Mutations in a nanobody modelled against a Sphingomonas MarR-type protein

This site poses a problem of mixed chemistry: its largely helical surface sets charged and amide side chains close beside hydrophobic ones, and a binder has to accommodate them all. The target is an HTH marR-type domain-containing protein from an unclassified Sphingomonas, possibly represented here by a single domain. The binder is a 120-residue nanobody. Every structure and outcome described here is a computational prediction, with no measurement behind it.

Target sequence: MRIAESFREAPVMTYHRNLVQCRLFNTLSSIAEAGEPCPTNDGLAERLGCDPRAVARAFTELREQALIAVEPARTQRRVTIVASGKSTAVIVPAKRIRSRRKVSI

Starting nanobody sequence: QVQLQESGGGLVQAGGSLRLSCAASGSISRFNSMDWDRQAPGKQRELVATIYKNGRARYADSVKGRFTISRDNAKNTVYLQMNSLKPEDTAVYYCNANSYSRGRGLQVYWGQGTQVTVSS

Predicted starting complex, target first:
């Protein structure tokens, strides 16, 4: 059967959905392995060549599949790859620390 | 390596029912999700239903209340029960699955599709 390898004919919308899931998962896995912060959905969409709404949908589906866990952190998020336990970074911005110090006036 | 084969398509009158089957050549319990998609002539392929590893299901709004996705892990088969069929349900229906593999990441498998034709 030569069926399973025939990606070249798959329609873009449905194909894009499943492909976006696979590409997003593999990208998040690389980011987590490197200990880097998780990009925004816009940043991920740019990397993957797709619509940010497709990234958001793929995130939801990966969470539903229990392949990732997502913890919000104000304007950031920590994404954990369930199988490896590796997580993307959450950065404490220097700007926030400086803003807190400026309260004295 | 994993093969998916759809069956159960055919011609049916509006208001009728069909049950589609998607048989896998291996255990479906290792899939993280399985989907039914459809594509009508001249239209984009669209998601119809998803069943996740934990048994939870999601449906497109256009089929909610009429279609039911289910699975039988012992038979390595996923089903789509389609009731109250309408002519706009006419399409090729595709089964697909997602599986995680260490080293290869998340992988997707597709079937060849089965034609469903609903006459008015």
């Amino acid at each position: 059967m030569r069926i399973a390898e025939s990606f070249r004919e798959a329609p873009v919308m449905t194909y894009h959905r499943n492909l976006v899931q696979c590409r997003l998962f593999n990208t998040l896995s690389s980011i987590a392995e490197a200990g880097e912060p998780c990009p925004t959905n816009d940043g991920l969409a740019e990397r993957l060549g797709c619509d940010p709404r497709a990234v958001a949908r793929a995130f939801t589906e990966l969470r539903e599949q229990a392949l990732i866990a997502v913890e919000p952190a104000r304007t950031q998020r920590r994404v954990t790859i369930v199988a490896s336990g590796k997580s993307t970074a959450v950065i404490v911005p220097a700007k926030r620390i400086r803003s807190r110090r400026k309260v004295s006036i | 390596q994993v093969q998916l084969q759809e069956s159960g398509g055919g011609l049916v009158q509006a208001g009728g029912s069909l049950r589609l089957s998607c048989a896998a050549s291996g255990s479906i319990s290792r899939f993280n999700s399985m989907d039914w998609d459809r594509q009508a002539p001249g239209k984009q392929r669209e998601l119809v239903a998803t069943i996740y590893k934990n048994g939870r299901a999601r449906y497109a709004d256009s089929v909610k209340g009429r279609f039911t996705i289910s699975r039988d892990n012992a038979k390595n088969t996923v089903y789509l029960q389609m009731n109250s069929l309408k002519p706009e349900d006419t399409a090729v229906y595709y089964c697909n699955a997602n599986s995680y593999s260490r080293g290869r990441g998340l992988q997707v498998y597709w079937g060849q599709g089965t034609q469903v034709t609903v006459s008015s």

Numbering runs sequentially along each chain and follows no antibody scheme. Each step applies one mutation to the incumbent, the best design so far, which at first is the starting nanobody.

1. Leucine 106 to tryptophan alters a CDR3 residue that packs against the target's Gln21, Cys22, Phe25 and Leu67. The variant ranks far worse, and the starting design remains the incumbent. No reliable pose emerges, possibly because the indole is too large for the space that leucine occupies.

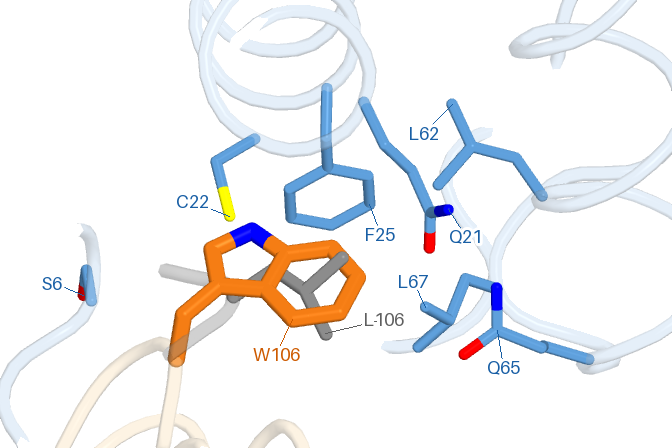
Leucine 106 to tryptophan near the target's Gln21, Cys22, Phe25 and Leu67, with the old side chain in gray, the new one in orange and target residues in blue. Dashes in these pictures mark polar contacts in a single prediction; the text counts only contacts that most of the models share.

2. Aspartate 35 to serine, in CDR1, removes a salt bridge to the target's Arg17. This ranks better and becomes the incumbent. Ser35 only grazes Arg17, and the pose shifts. The binder's Asn32 gains a hydrogen bond to the backbone of target Gln65, while framework Asp37 and Arg45 come to rest on target Tyr15. Binder Arg45, Asn96 and Val108 lose contacts with target Thr14, Asn18 and Cys22, respectively. The smaller side chain may allow a better overall seating that outweighs the lost charge pair.

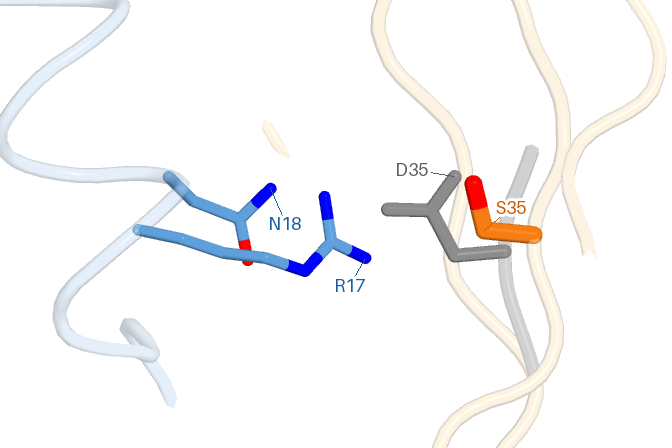
Aspartate 35 to serine, with the target's Arg17 and Asn18.

3. Leucine 106 to isoleucine reshapes a side chain that now lies against the target's Cys22, Phe25 and Leu67. The change is predicted to destabilize the complex severely and is dropped. The variant cannot be placed with confidence. Since isoleucine matches leucine in size but branches nearer the backbone, this patch seems to select for shape as well as hydrophobicity.

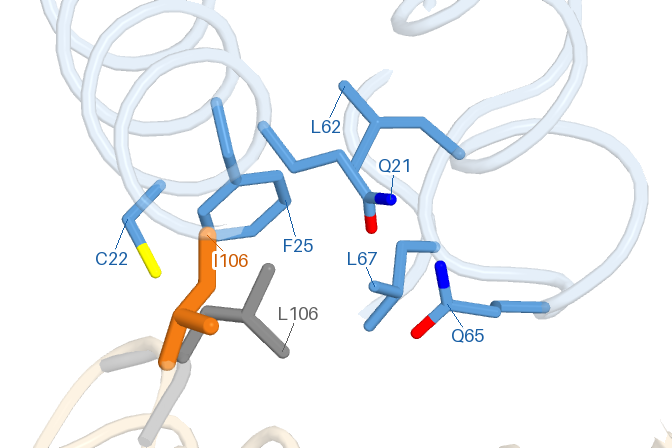
Leucine 106 to isoleucine, overlaid on the earlier pose, with the target's Cys22, Phe25 and Leu67.

4. Arginine 30 to serine changes a CDR1 residue with no consistent target contact. The ranking is essentially unchanged, so the incumbent stays. Ser30 likewise finds no steady partner, although the pose moves and binder Asp37 leaves target Tyr15. This side chain appears to contribute little to the interface.

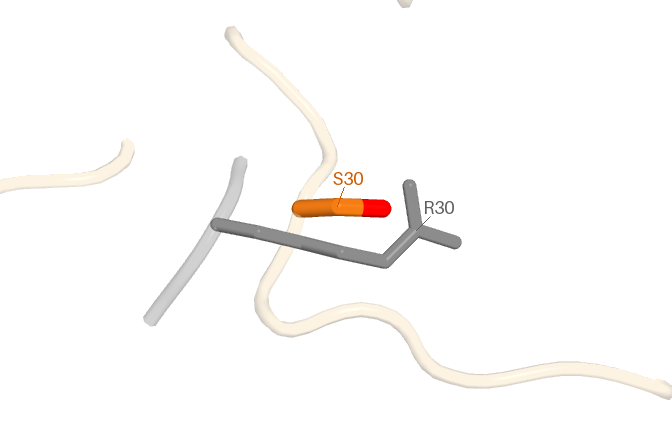
Arginine 30 to serine, with no target residue near enough to be drawn.

5. Arginine 58 to alanine truncates a CDR2 side chain that forms a salt bridge with the target's Glu64 in the incumbent. The result ranks far worse and is discarded. Its binding mode is uncertain, but a methyl group can supply neither the reach nor the positive charge that this acidic region probably needs.

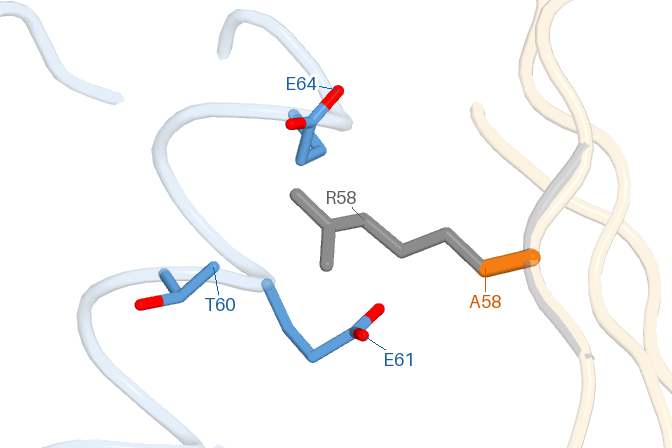
Arginine 58 to alanine, overlaid on the earlier pose, with the target's Thr60, Glu61 and Glu64.

6. Serine 35 to glycine removes the CDR1 side chain that brushes the target's Arg17. A large destabilization is predicted, and serine is retained. No dependable pose is found. So faint a contact hardly explains the loss, though glycine may loosen the local backbone.

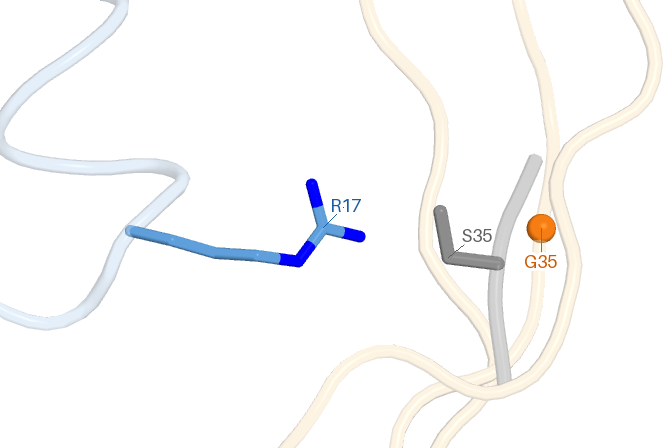
Serine 35 to glycine, with the target's Arg17.

7. Tyrosine 52 to leucine replaces a CDR2 residue that hydrogen-bonds to the target's Glu61 and packs against Glu61, Glu64 and Gln65. The variant ranks far below the incumbent and is set aside. Its position on the target is unresolved. Leucine lacks both the hydroxyl and the flat ring, and either could matter on this polar stretch of helix.

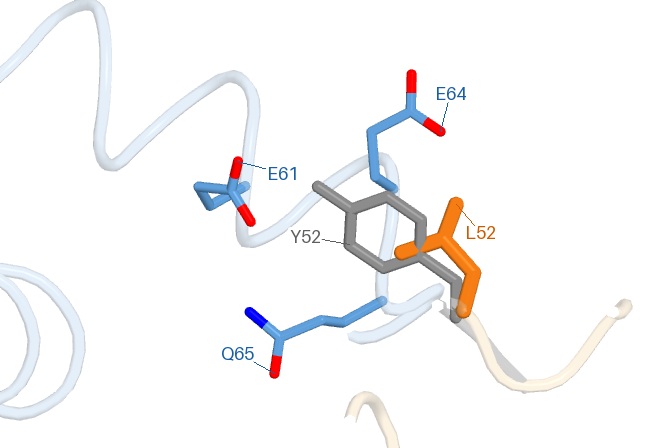
Tyrosine 52 to leucine, overlaid on the earlier pose, with the target's Glu61, Glu64 and Gln65.

8. Serine 35 to methionine lengthens the CDR1 side chain at the edge of the target's Arg17. It ranks worse, leaving the incumbent in place. The pose shifts, yet Met35 makes no more than marginal contact with Arg17, so the added bulk apparently earns nothing. Serine outranks aspartate, glycine and methionine here, which suggests a preference for a small, neutral, polar side chain.

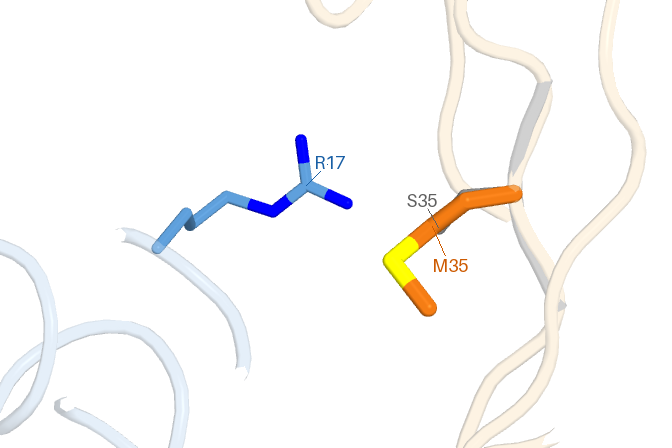
Serine 35 to methionine beside the target's Arg17, with the earlier binder overlaid on the new pose.

9. Serine 33 to asparagine modifies a CDR1 residue that sits against the target's Gln65. This is predicted to destabilize the complex greatly and is not kept. The prediction settles on no clear pose. Asparagine can also hydrogen-bond, but its amide may need more room than Gln65 leaves.

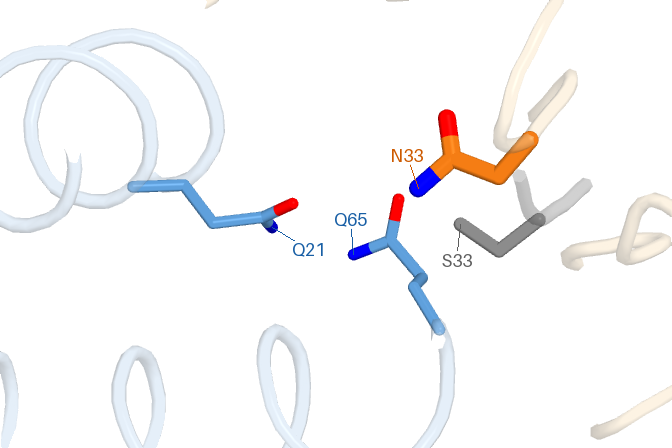
Serine 33 to asparagine, with the target's Gln21 and Gln65.

10. Asparagine 32 to leucine, in CDR1, replaces a residue that hydrogen-bonds to the backbone of target Gln65 and packs on Gln65 and Leu67. The incumbent holds, as the variant ranks worse. Leu32 keeps only the Leu67 contact, and in the shifted pose binder Asp37 and Trp110 part from target Tyr15. Leucine is similar in size but has no hydrogen-bonding group, which plausibly costs it the hold on Gln65.

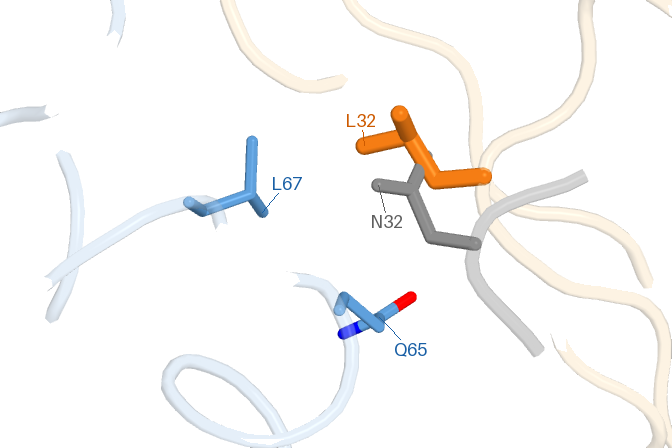
Asparagine 32 to leucine, with the target's Gln65 and Leu67.

11. Tyrosine 100 to tryptophan enlarges a CDR3 ring that rests on the target's Phe25, Leu67 and Ala83. The variant ranks far worse and is abandoned. Trp100 touches the same residues, but the pose changes and framework Asp37, Arg45 and Trp110 all lose target Tyr15. The larger ring may be accommodated only by displacing the binder, at a cost elsewhere in the interface.

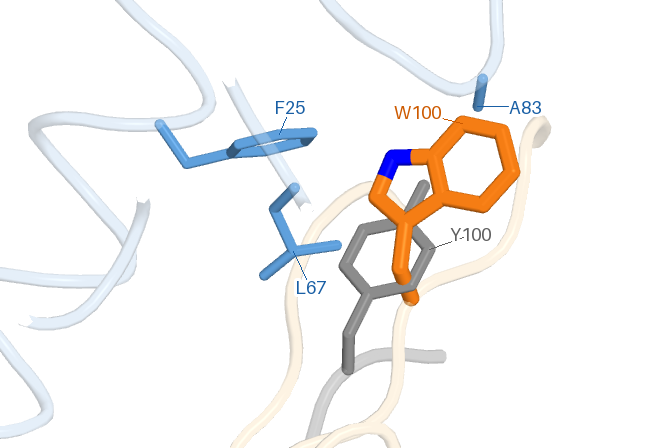
Tyrosine 100 to tryptophan, with the target's Phe25, Leu67 and Ala83.

12. Serine 33 to threonine adds a methyl group to the CDR1 residue lying against the target's Gln65. The ranking falls steeply, so serine stays. Again there is no trustworthy pose. Threonine preserves the hydroxyl yet fares as poorly as asparagine, which points to tight space at this position.

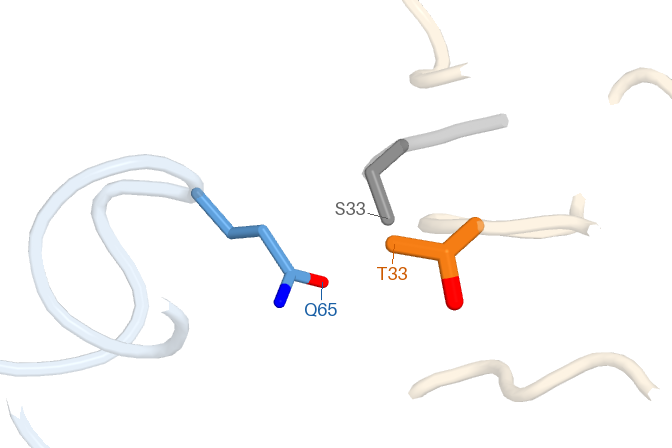
Serine 33 to threonine, with the target's Gln65.

13. Arginine 56 to tyrosine exchanges a CDR2 residue that is salt-bridged to the target's Glu64. The modelled complex is strongly destabilized, and the mutation is dropped. The variant has no well-defined placement. A neutral phenol probably cannot substitute for a flexible, positively charged side chain facing glutamate.

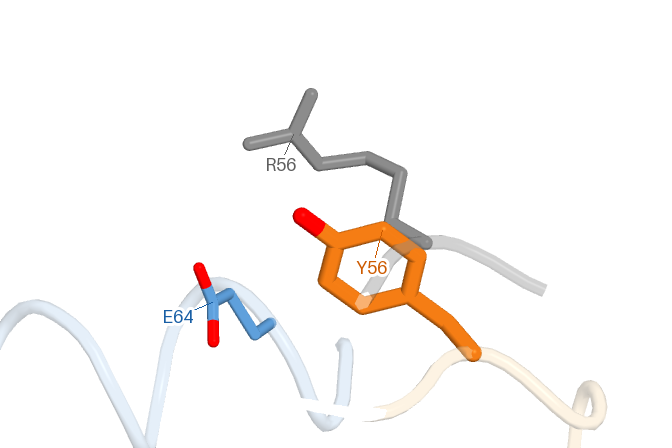
Arginine 56 to tyrosine, with the target's Glu64.

14. Tyrosine 52 to aspartate removes the CDR2 side chain that spans the target's Glu61, Glu64 and Gln65 and hydrogen-bonds to Glu61. It ranks far worse, and the incumbent is unchanged. No convincing pose results. The glutamates may repel aspartate, but neutral leucine also fares badly, so loss of the phenol is the likelier shared cause.

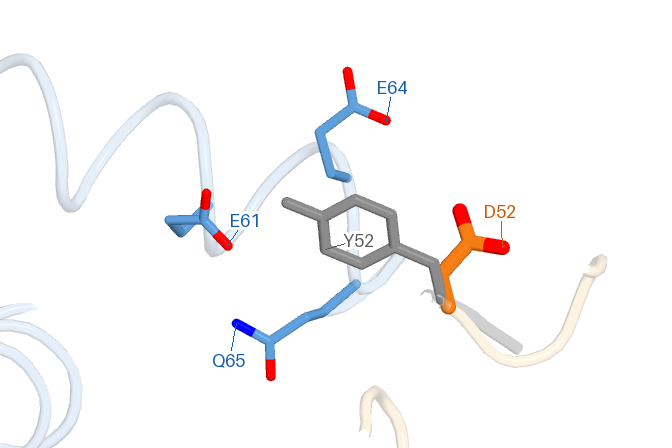
Tyrosine 52 to aspartate, overlaid on the earlier pose, with the target's Glu61, Glu64 and Gln65.

15. Valine 108 to threonine swaps a methyl for a hydroxyl on a CDR3 residue that packs against the target's Asn18. The variant ranks better and takes over as incumbent, carrying Ser35 with it. Thr108 still packs on Asn18, and as the pose adjusts, binder Asn96 regains its hydrogen bond to that residue. Binder Asp37 and Arg45 leave target Tyr15, and binder Asn98 stops packing on target Gln65. Threonine keeps valine's shape and probably makes a more suitable neighbor for an amide.

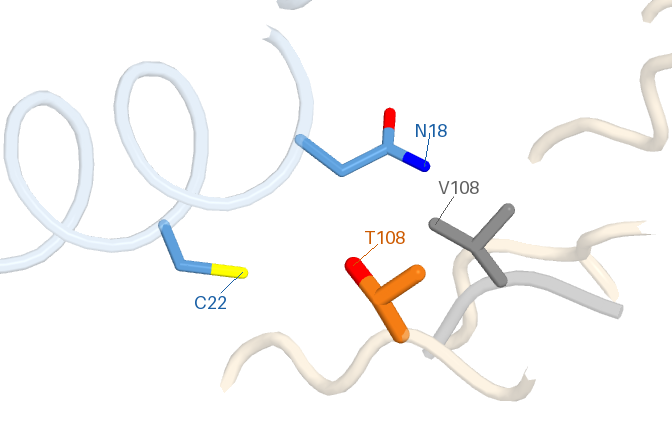
Valine 108 to threonine, with the target's Asn18 and Cys22.

16. Asparagine 98 to leucine, in CDR3, gives up hydrogen bonds to the target's Gln21 and Gln65. The mutation is predicted to stabilize the complex and is carried forward. Leu98 packs against target Asn18 and Gln21. Elsewhere, binder Ser35 and Thr108 gain hydrogen bonds to target Arg17 and Asn18, respectively, and binder Leu106 regains contact with Gln21, while binder Asn32 loses its bond to the Gln65 backbone. Leucine may fit the helix surface more snugly and so help its neighbors reach their polar partners.

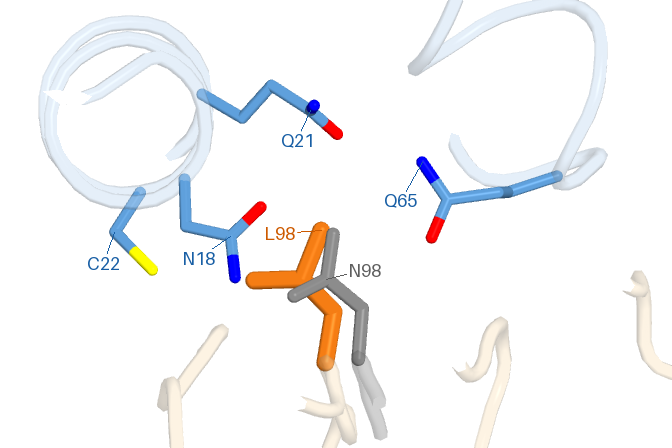
Asparagine 98 to leucine, with the target's Asn18, Gln21, Cys22 and Gln65.

The best design combines aspartate 35 to serine, valine 108 to threonine and asparagine 98 to leucine. It ranks far better than the starting nanobody, and its interface is predicted with confidence.

Final nanobody sequence: QVQLQESGGGLVQAGGSLRLSCAASGSISRFNSMSWDRQAPGKQRELVATIYKNGRARYADSVKGRFTISRDNAKNTVYLQMNSLKPEDTAVYYCNALSYSRGRGLQTYWGQGTQVTVSS

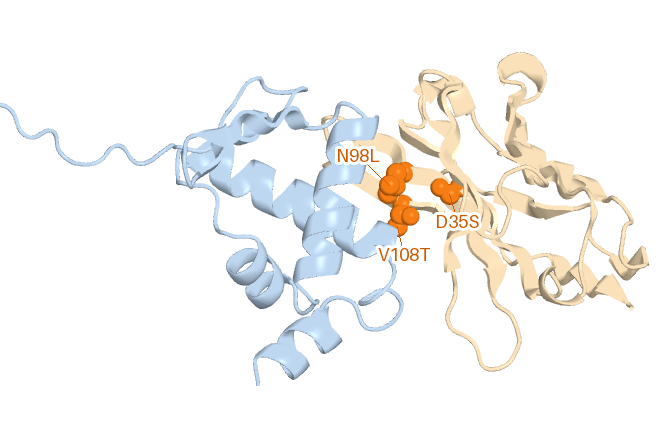
The whole final complex, with the target in pale blue, the binder in pale orange and the side chains that differ from the start as orange spheres.

The predictions favor a binder that treats each part of this site differently. On the hydrophobic patch formed by the target's Cys22, Phe25, Leu67 and Ala83, they favor the binder's Leu106 and Tyr100. At the target's acidic Glu61 and Glu64, they favor positive charge from Arg56 and Arg58, with the ring and hydroxyl of Tyr52 alongside. Target Gln65 is best met by a compact Ser33 and a polar Asn32.

Around target Asn18 and Gln21, the preferred arrangement pairs nonpolar packing by Leu98 with hydrogen bonds from Thr108 and Asn96. Target Arg17 is best served by a small, neutral Ser35, while framework Asp37 supplies the salt bridge in the final model. Asp37 and Asn96, like the packing framework residues Leu47 and Trp110, are not tested by mutation.

The predictions argue against enlarging the side chain at binder positions 33, 100 and 106, branching it near the backbone at 33 and 106, removing the charge at 56 or 58, losing the phenol at 52 or the amide at 32, and using glycine, methionine or aspartate at 35.